# A minibinder for a bacterial DUF2442 protein, change by change

Let's begin with a tryptophan. It sits in a loop near the end of our target, a bacterial DUF2442 domain-containing protein, and a helix of our 87-residue minibinder lies against it. The rest of the site is largely loops, dotted with acidic side chains.

Here is the target: MMHDIINAKYIDDYRIHLFFENSVNGILDFKEYINKKGLFSKFKDIDFFKNFYINKDIGTICWADNLDIAPETLYYKLTNENLPEWIEV

And here is the starting binder: VLPPLSPDEARAEALRIAEIGARDPEAVHNQELRRRGRRVLASVPEAGDDNESRLRFWHQMKRVGVGRISNEEAVEAVLARAEEVAR

Co-folded model of the target and the binder:
């Protein structure tokens, strides 16, 4: 079963409830992204952050300006699973 | 739904994505590039498109963007994995 995101609901602050195709779901805090350079700095504008959508073709959560986050990354963060050994930090 | 790429087209597309990543470290967070990468993986038969392959593609493009590997190394890593599994 792929780690595609099929739905998301805004909770509060920078928290979003993510729903994955494999029935895994939970709330993830995106506050860590507000201090990143580039397009993620736009999350400081809470209205930009709240105005997300799901691109169902690729199973990812998206914002304006084509910004997305890899659903595989979000899945590992949500499930607290270890990243595969071949991943370099 | 776009048709799958030929093997040569998939390699060329992977290289074009890596070239963008080399110039822009934020390319790994772009939904249009993600769609293009998914098409590349879907076009490599038998083992190209699963959770691990998708994560590996993203990881290799990230390494290009931060200067850890070349475009060609990233594309070879992605395509060699898929061809190895297909064999």
């Amino acid at each position: 079963m792929m780690h595609d995101i099929i739905n998301a609901k805004y909770i509060d602050d920078y928290r979003i409830h993510l729903f994955f195709e494999n029935s895994v779901n939970g709330i993830l805090d995106f506050k860590e992204y507000i201090n990143k350079k580039g397009l993620f700095s736009k999350f400081k504008d809470i209205d930009f952050f709240k105005n997300f959508y799901i691109n169902k073709d690729i199973g990812t959560i998206c914002w304006a300006d084509n910004l997305d986050i890899a659903p595989e990354t979000l899945y590992y963060k949500l499930t607290n699973e270890n990243l595969p050994e071949w991943i370099e930090v | 739904v776009l048709p799958p790429l030929s093997p040569d087209e998939a390699r060329a597309e992977a290289l074009r994505i890596a070239e963008i990543g080399a110039r822009d470290p934020e390319a790994v967070h772009n939904q249009e590039l993600r769609r293009r990468g998914r098409r590349v993986l879907a076009s490599v038969p038998e083992a190209g498109d699963d959770n691990e392959s998708r994560l590996r593609f993203w990881h290799q493009m990230k390494r290009v963007g931060v200067g850890r590997i070349s475009n060609e190394e990233a594309v070879e890593a992605v395509l060699a994995r898929a061809e190895e599994v297909a064999r």

All structures and shifts in binding here are computer predictions, not measurements.

That tryptophan is the target's Trp86. The binder's fourth helix reaches from it to the target's N-terminus, while the third helix faces target Ile58, Asn66 and Asp68. We compare each design with the parent sequence, meaning the best so far, and carry changes forward only when they improve on it.

## R54W

We start with R54W, which is predicted to be severely damaging. The binder's Arg54, on the fourth helix, rests against target Met2 and Glu72 and forms a salt bridge with target Asp4. With tryptophan, the binder cannot be placed reliably. A bulky, uncharged ring probably suits this acidic corner poorly.

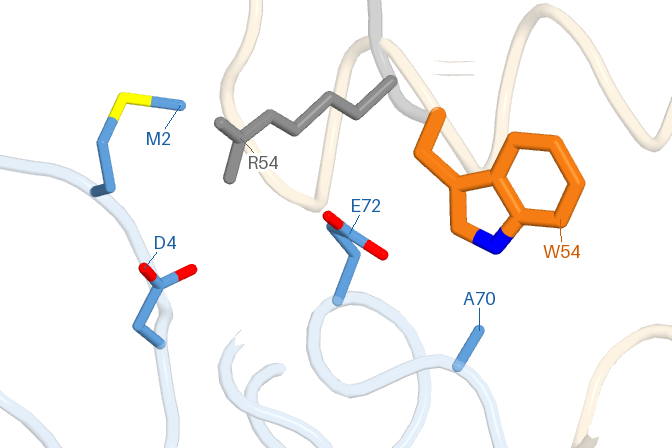
R54W overlaid on the parent's pose, with the old side chain gray, the new one orange, and target Met2, Asp4, Ala70 and Glu72 blue. Throughout, dashed lines are the polar contacts of just the one model drawn; some don't hold up in repeat predictions, and the text doesn't count them.

## Q31A and R35L

With Q31A and R35L, both on the third helix, predicted affinity falls sharply. Binder Gln31 hydrogen-bonds to target Tyr53, Asn55 and Asn66, while binder Arg35 pairs with target Asp57 and leans on Ile58 beside it. Neither new side chain can make those polar contacts, and no convincing complex emerges. We cannot tell which loss matters more.

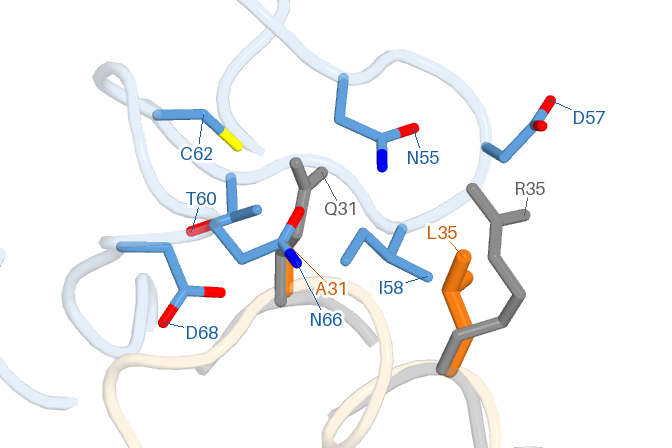
Q31A and R35L overlaid on the parent's pose, near target Asn55, Asp57, Ile58 and Asn66.

## R54Y and H59Y

The pair R54Y and H59Y is predicted to be strongly deleterious. On the fourth helix, Arg54 supplies a charge for target Asp4, and His59 lies along target Trp86, Ile87 and Glu88, bonding to the last one's backbone. The tyrosines leave the binding mode uncertain, perhaps through lost charge, added bulk or both.

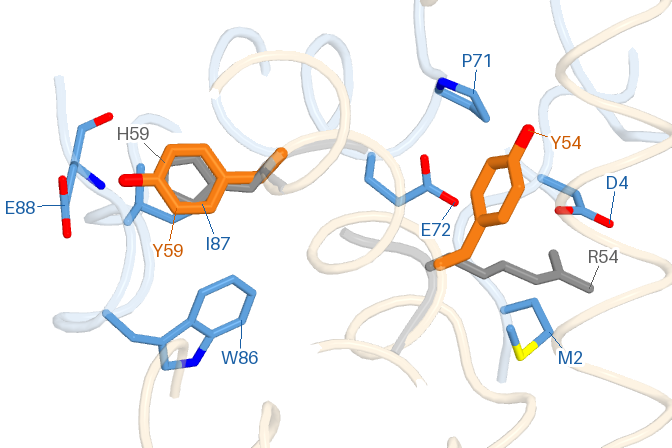
R54Y and H59Y overlaid on the parent's pose, with target Asp4, Glu72, Trp86 and Glu88.

## R56F and H59N

Next come R56F and H59N, together predicted to be beneficial. On the fourth helix, Phe56 touches target Trp86 as the arginine did, plausibly giving it a better nonpolar partner. The smaller Asn59 still meets target Trp86 and Ile87 and keeps the hydrogen bond to the Glu88 backbone.

Elsewhere, binder Arg38 gains a salt bridge to target Asp4, and binder Arg68 reaches target Glu88. Neither change can take the credit alone, and both enter the parent sequence.

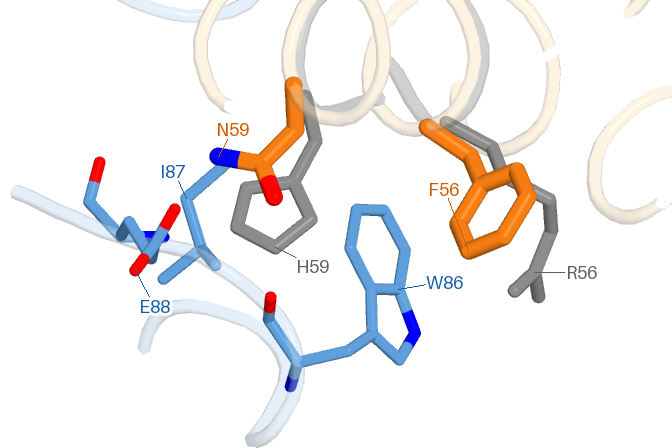
R56F and H59N beside target Trp86, Ile87 and Glu88.

## H29F and Q31N

Combine H29F with Q31N, and predicted affinity falls steeply. His29, on the binder's second helix, sits against target Phe40 and shares a backbone hydrogen bond with target Asp68. Asparagine keeps the amide of Gln31 but is a carbon shorter, so it may miss target Tyr53, Asn55 and Asn66. The modelled arrangement is unreliable, and either change could be responsible.

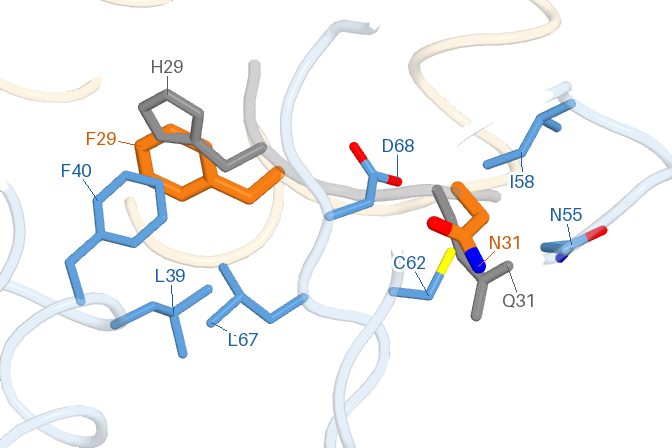
H29F and Q31N among target Phe40, Asn55, Cys62 and Asp68.

## H29R and D50F

H29R with D50F is predicted to be highly damaging. The first puts a flexible charge where a ring met target Phe40, and the second makes hydrophobic a loop position that only grazes target Met2. This design finds no dependable placement, so there are no new contacts to explain the result.

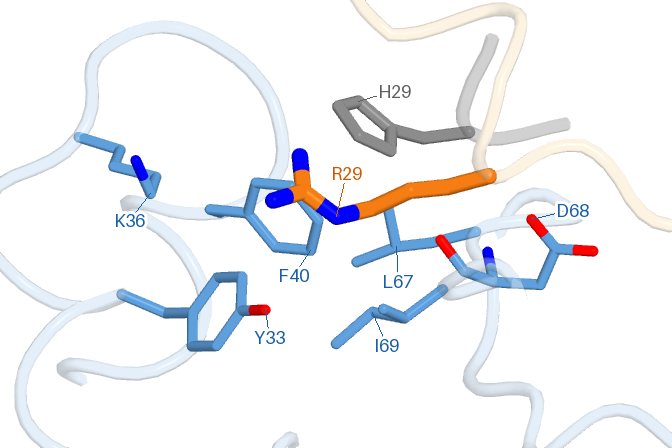
H29R overlaid on the parent's pose, near target Tyr33, Lys36, Phe40 and Asp68.

## R35Y

On its own, R35Y is predicted to be deleterious. In the current parent's model, Arg35 simply rests on target Ile58. Tyrosine keeps that contact, touches target Asp57, and hydrogen-bonds to target Asn55 and Asp57. These added contacts do not explain the decline, though losing a positive charge near an aspartate might.

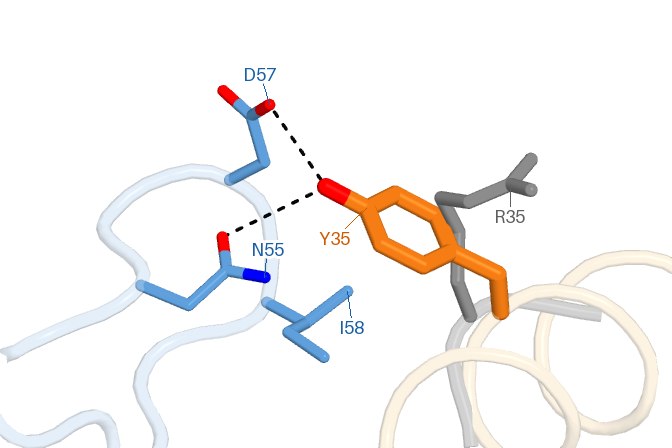
R35Y with target Asn55, Asp57 and Ile58.

## N71P

Over on the fifth helix, N71P is predicted to be advantageous. Neither residue keeps any consistent contact with the target, and binder Lys62 even loses a hydrogen bond to the backbone of target Glu88. The contacts offer no explanation, although proline may stiffen the binder locally. Pro71 joins the parent sequence.

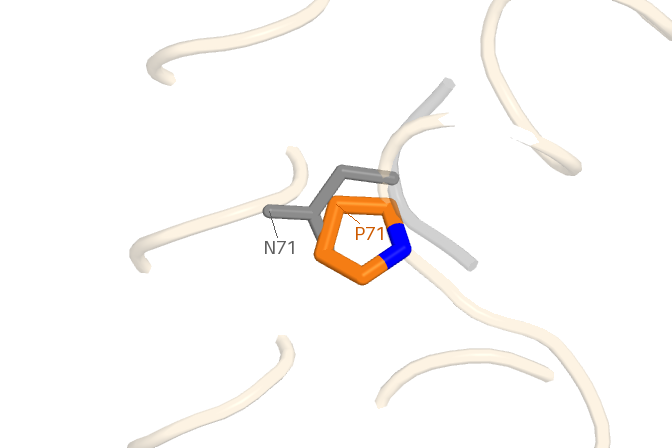
N71P, with no target residue near enough to draw.

## R34K

Now take R34K: predicted affinity falls a long way. From the third helix, Arg34 lies against target Ile58, Asp68 and Ala70 and forms a salt bridge with that aspartate. Lysine preserves the charge, yet yields no trustworthy complex. I would infer that this spot needs the reach and flat, hydrogen-bonding end of arginine.

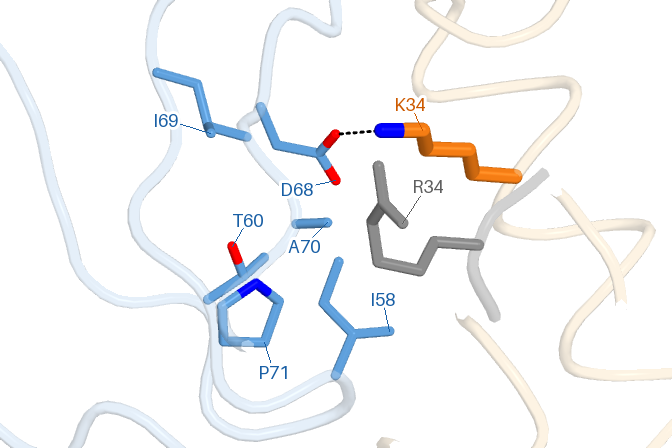
R34K near target Ile58, Thr60, Asp68 and Ala70.

## R34Y

At the same position, R34Y is predicted to be very deleterious. Tyrosine contacts target Ile58, Thr60, Ala70 and Pro71 and hydrogen-bonds to target Glu72. But the salt bridge to target Asp68 is gone, and binder Glu32 lets go of target Asn66. Filling the space apparently cannot replace arginine's pairing with the aspartate.

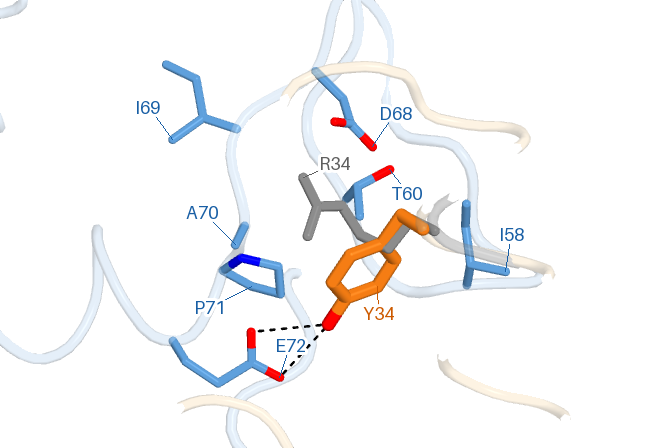
R34Y among target Ile58, Asp68, Ala70, Pro71 and Glu72.

## G21V

With G21V, in the first helix, predicted affinity rises. Neither glycine nor valine steadily engages the target. Binder Glu26 shifts from target Gly38 to Leu39, and binder Arg38 stops packing against target Ile58. The effect looks indirect: valine may steady the helix or fill space within the binder. We carry Val21 forward.

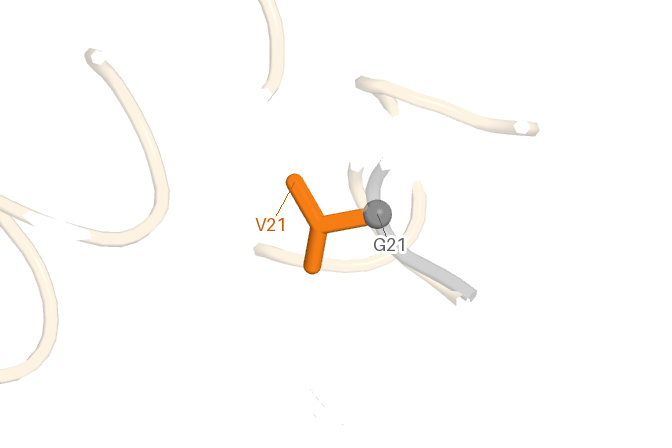
G21V, with no target residue within drawing distance.

## N30Q

The loop change N30Q is predicted to be damaging. Both amides merely brush target Asn66 and Asp68. Next door, however, binder Gln31 and Glu32 trade side-chain hydrogen bonds to target Asn66 for ones involving backbone. The longer residue may be unsettling its neighbours.

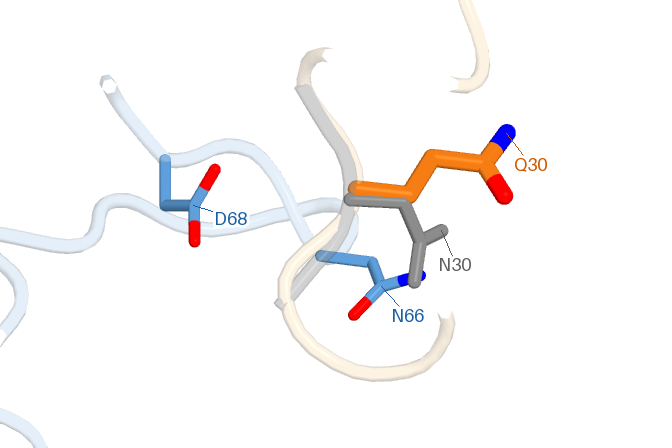
N30Q beside target Asn66 and Asp68.

## Q31K and R35P

Together, Q31K and R35P are predicted to be severely deleterious. Lys31 still hydrogen-bonds to target Tyr53 but loses glutamine's side-chain bonds to target Asn55 and Asn66. Pro35 touches target Ile58, gives up this parent's salt bridge to target Asp57, and may distort the helix. Binder Arg38 and Arg54 also lose their bridges to target Glu72, so the disturbance spreads, though we cannot assign it to one change.

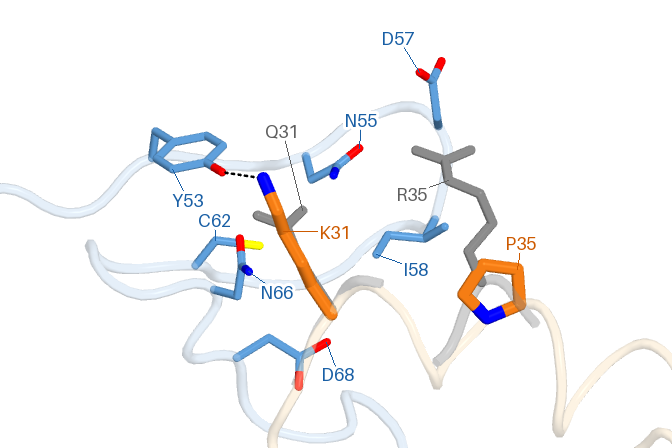
Q31K and R35P facing target Tyr53, Asn55, Asp57, Ile58 and Asn66.

## R68K

What about R68K? Predicted affinity falls. From a binder loop, Arg68 forms a salt bridge with target Glu88, whereas lysine hardly reaches target Glu88 or Val89. Binder Glu32 also loses target Asn66. The shorter side chain probably holds its charge too far from the glutamate.

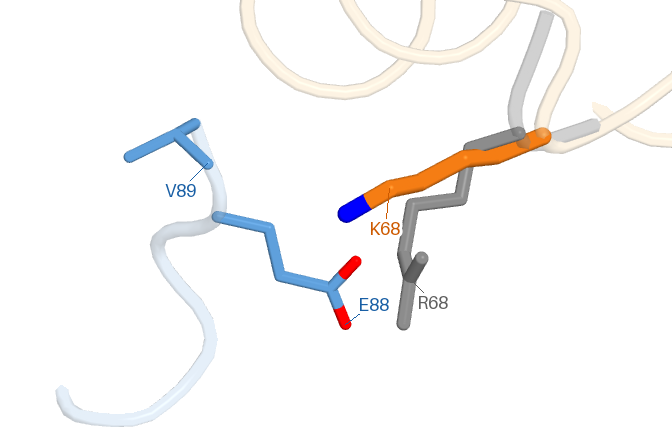
R68K near target Glu88 and Val89.

## R54M

Back on the fourth helix, R54M is predicted to be strongly damaging. In this parent, Arg54 bridges both Asp4 and Glu72 of the target, while methionine retains only the contact with target Met2. Binder Arg38 switches from target Glu72 to Asp4. Since a slender side chain fares badly, as tryptophan does, missing charge seems a likelier cause than bulk alone.

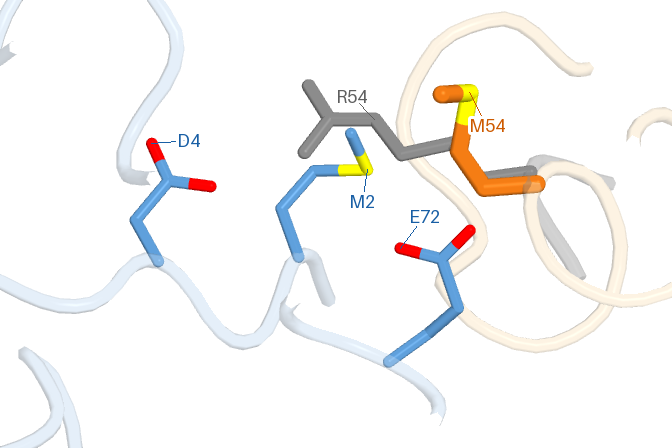
R54M with target Met2, Asp4 and Glu72.

## R54K and R63M

When R54K accompanies R63M, predicted affinity falls. Lys54 keeps the salt bridge to target Asp4, but only touches target Glu72 and leaves target Met2. Further along the helix, Met63 stays against target Glu88 without arginine's salt bridge. The decline is milder than with R54M, which fits a role for charge at position 54, but the two changes are not separated.

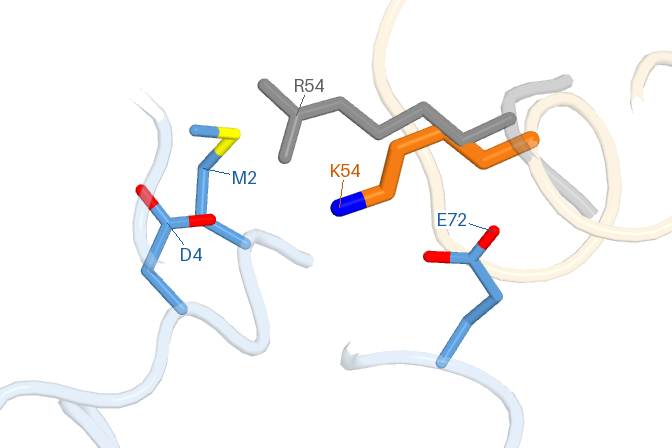
R54K with target Met2, Asp4 and Glu72.

## E26V and R34I

E26V plus R34I is predicted to be highly deleterious. Glu26, on the binder's second helix, hydrogen-bonds to the backbone of target Leu39, and binder Arg34 pairs with target Asp68. Branched hydrocarbon side chains can do neither, and the binder's position becomes uncertain. The other designs at position 34 suggest that losing arginine could be enough.

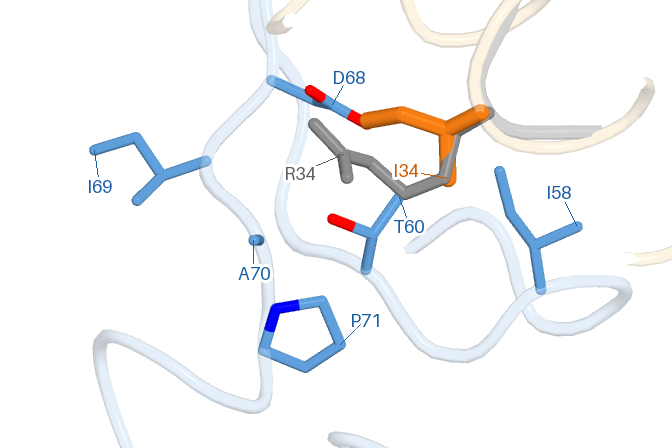
R34I overlaid on the parent's pose, near target Ile58, Asp68 and Ala70.

## What this target wants

The best design carries G21V, R56F, H59N and N71P. Its interface is confidently modelled, and its predicted affinity is far above that of the start.

Here is its sequence: VLPPLSPDEARAEALRIAEIVARDPEAVHNQELRRRGRRVLASVPEAGDDNESRLFFWNQMKRVGVGRISPEEAVEAVLARAEEVAR

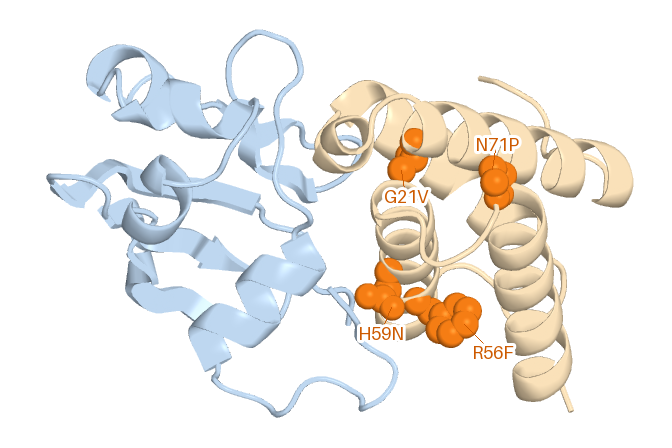
The final complex, with the target pale blue, the binder pale orange, and the side chains from G21V, R56F, H59N and N71P as orange spheres.

So what do the predictions favor? Above all, they favor arginines facing the target's acids: binder Arg34 at Asp68, binder Arg54 between Asp4 and Glu72, and, with less at stake, binder Arg35 near Asp57 and binder Arg68 at Glu88. Binder Arg38 and Arg63 follow the same pattern, though neither is changed alone.

They also favor glutamine at binder position 31 for target Tyr53, Asn55 and Asn66, on the evidence of paired changes. Around target Trp86, the preferred surface combines Phe56 and Asn59 with the binder's unchanged, nonpolar Leu55. Away from the interface, binder Val21 and Pro71 help, possibly by supporting the fold.

The predictions argue against replacing those arginines with aromatic or aliphatic residues, assuming lysine will stand in for them, or lengthening binder Asn30. On this target, extra contacts appear to count for less than a charge of suitable shape and reach.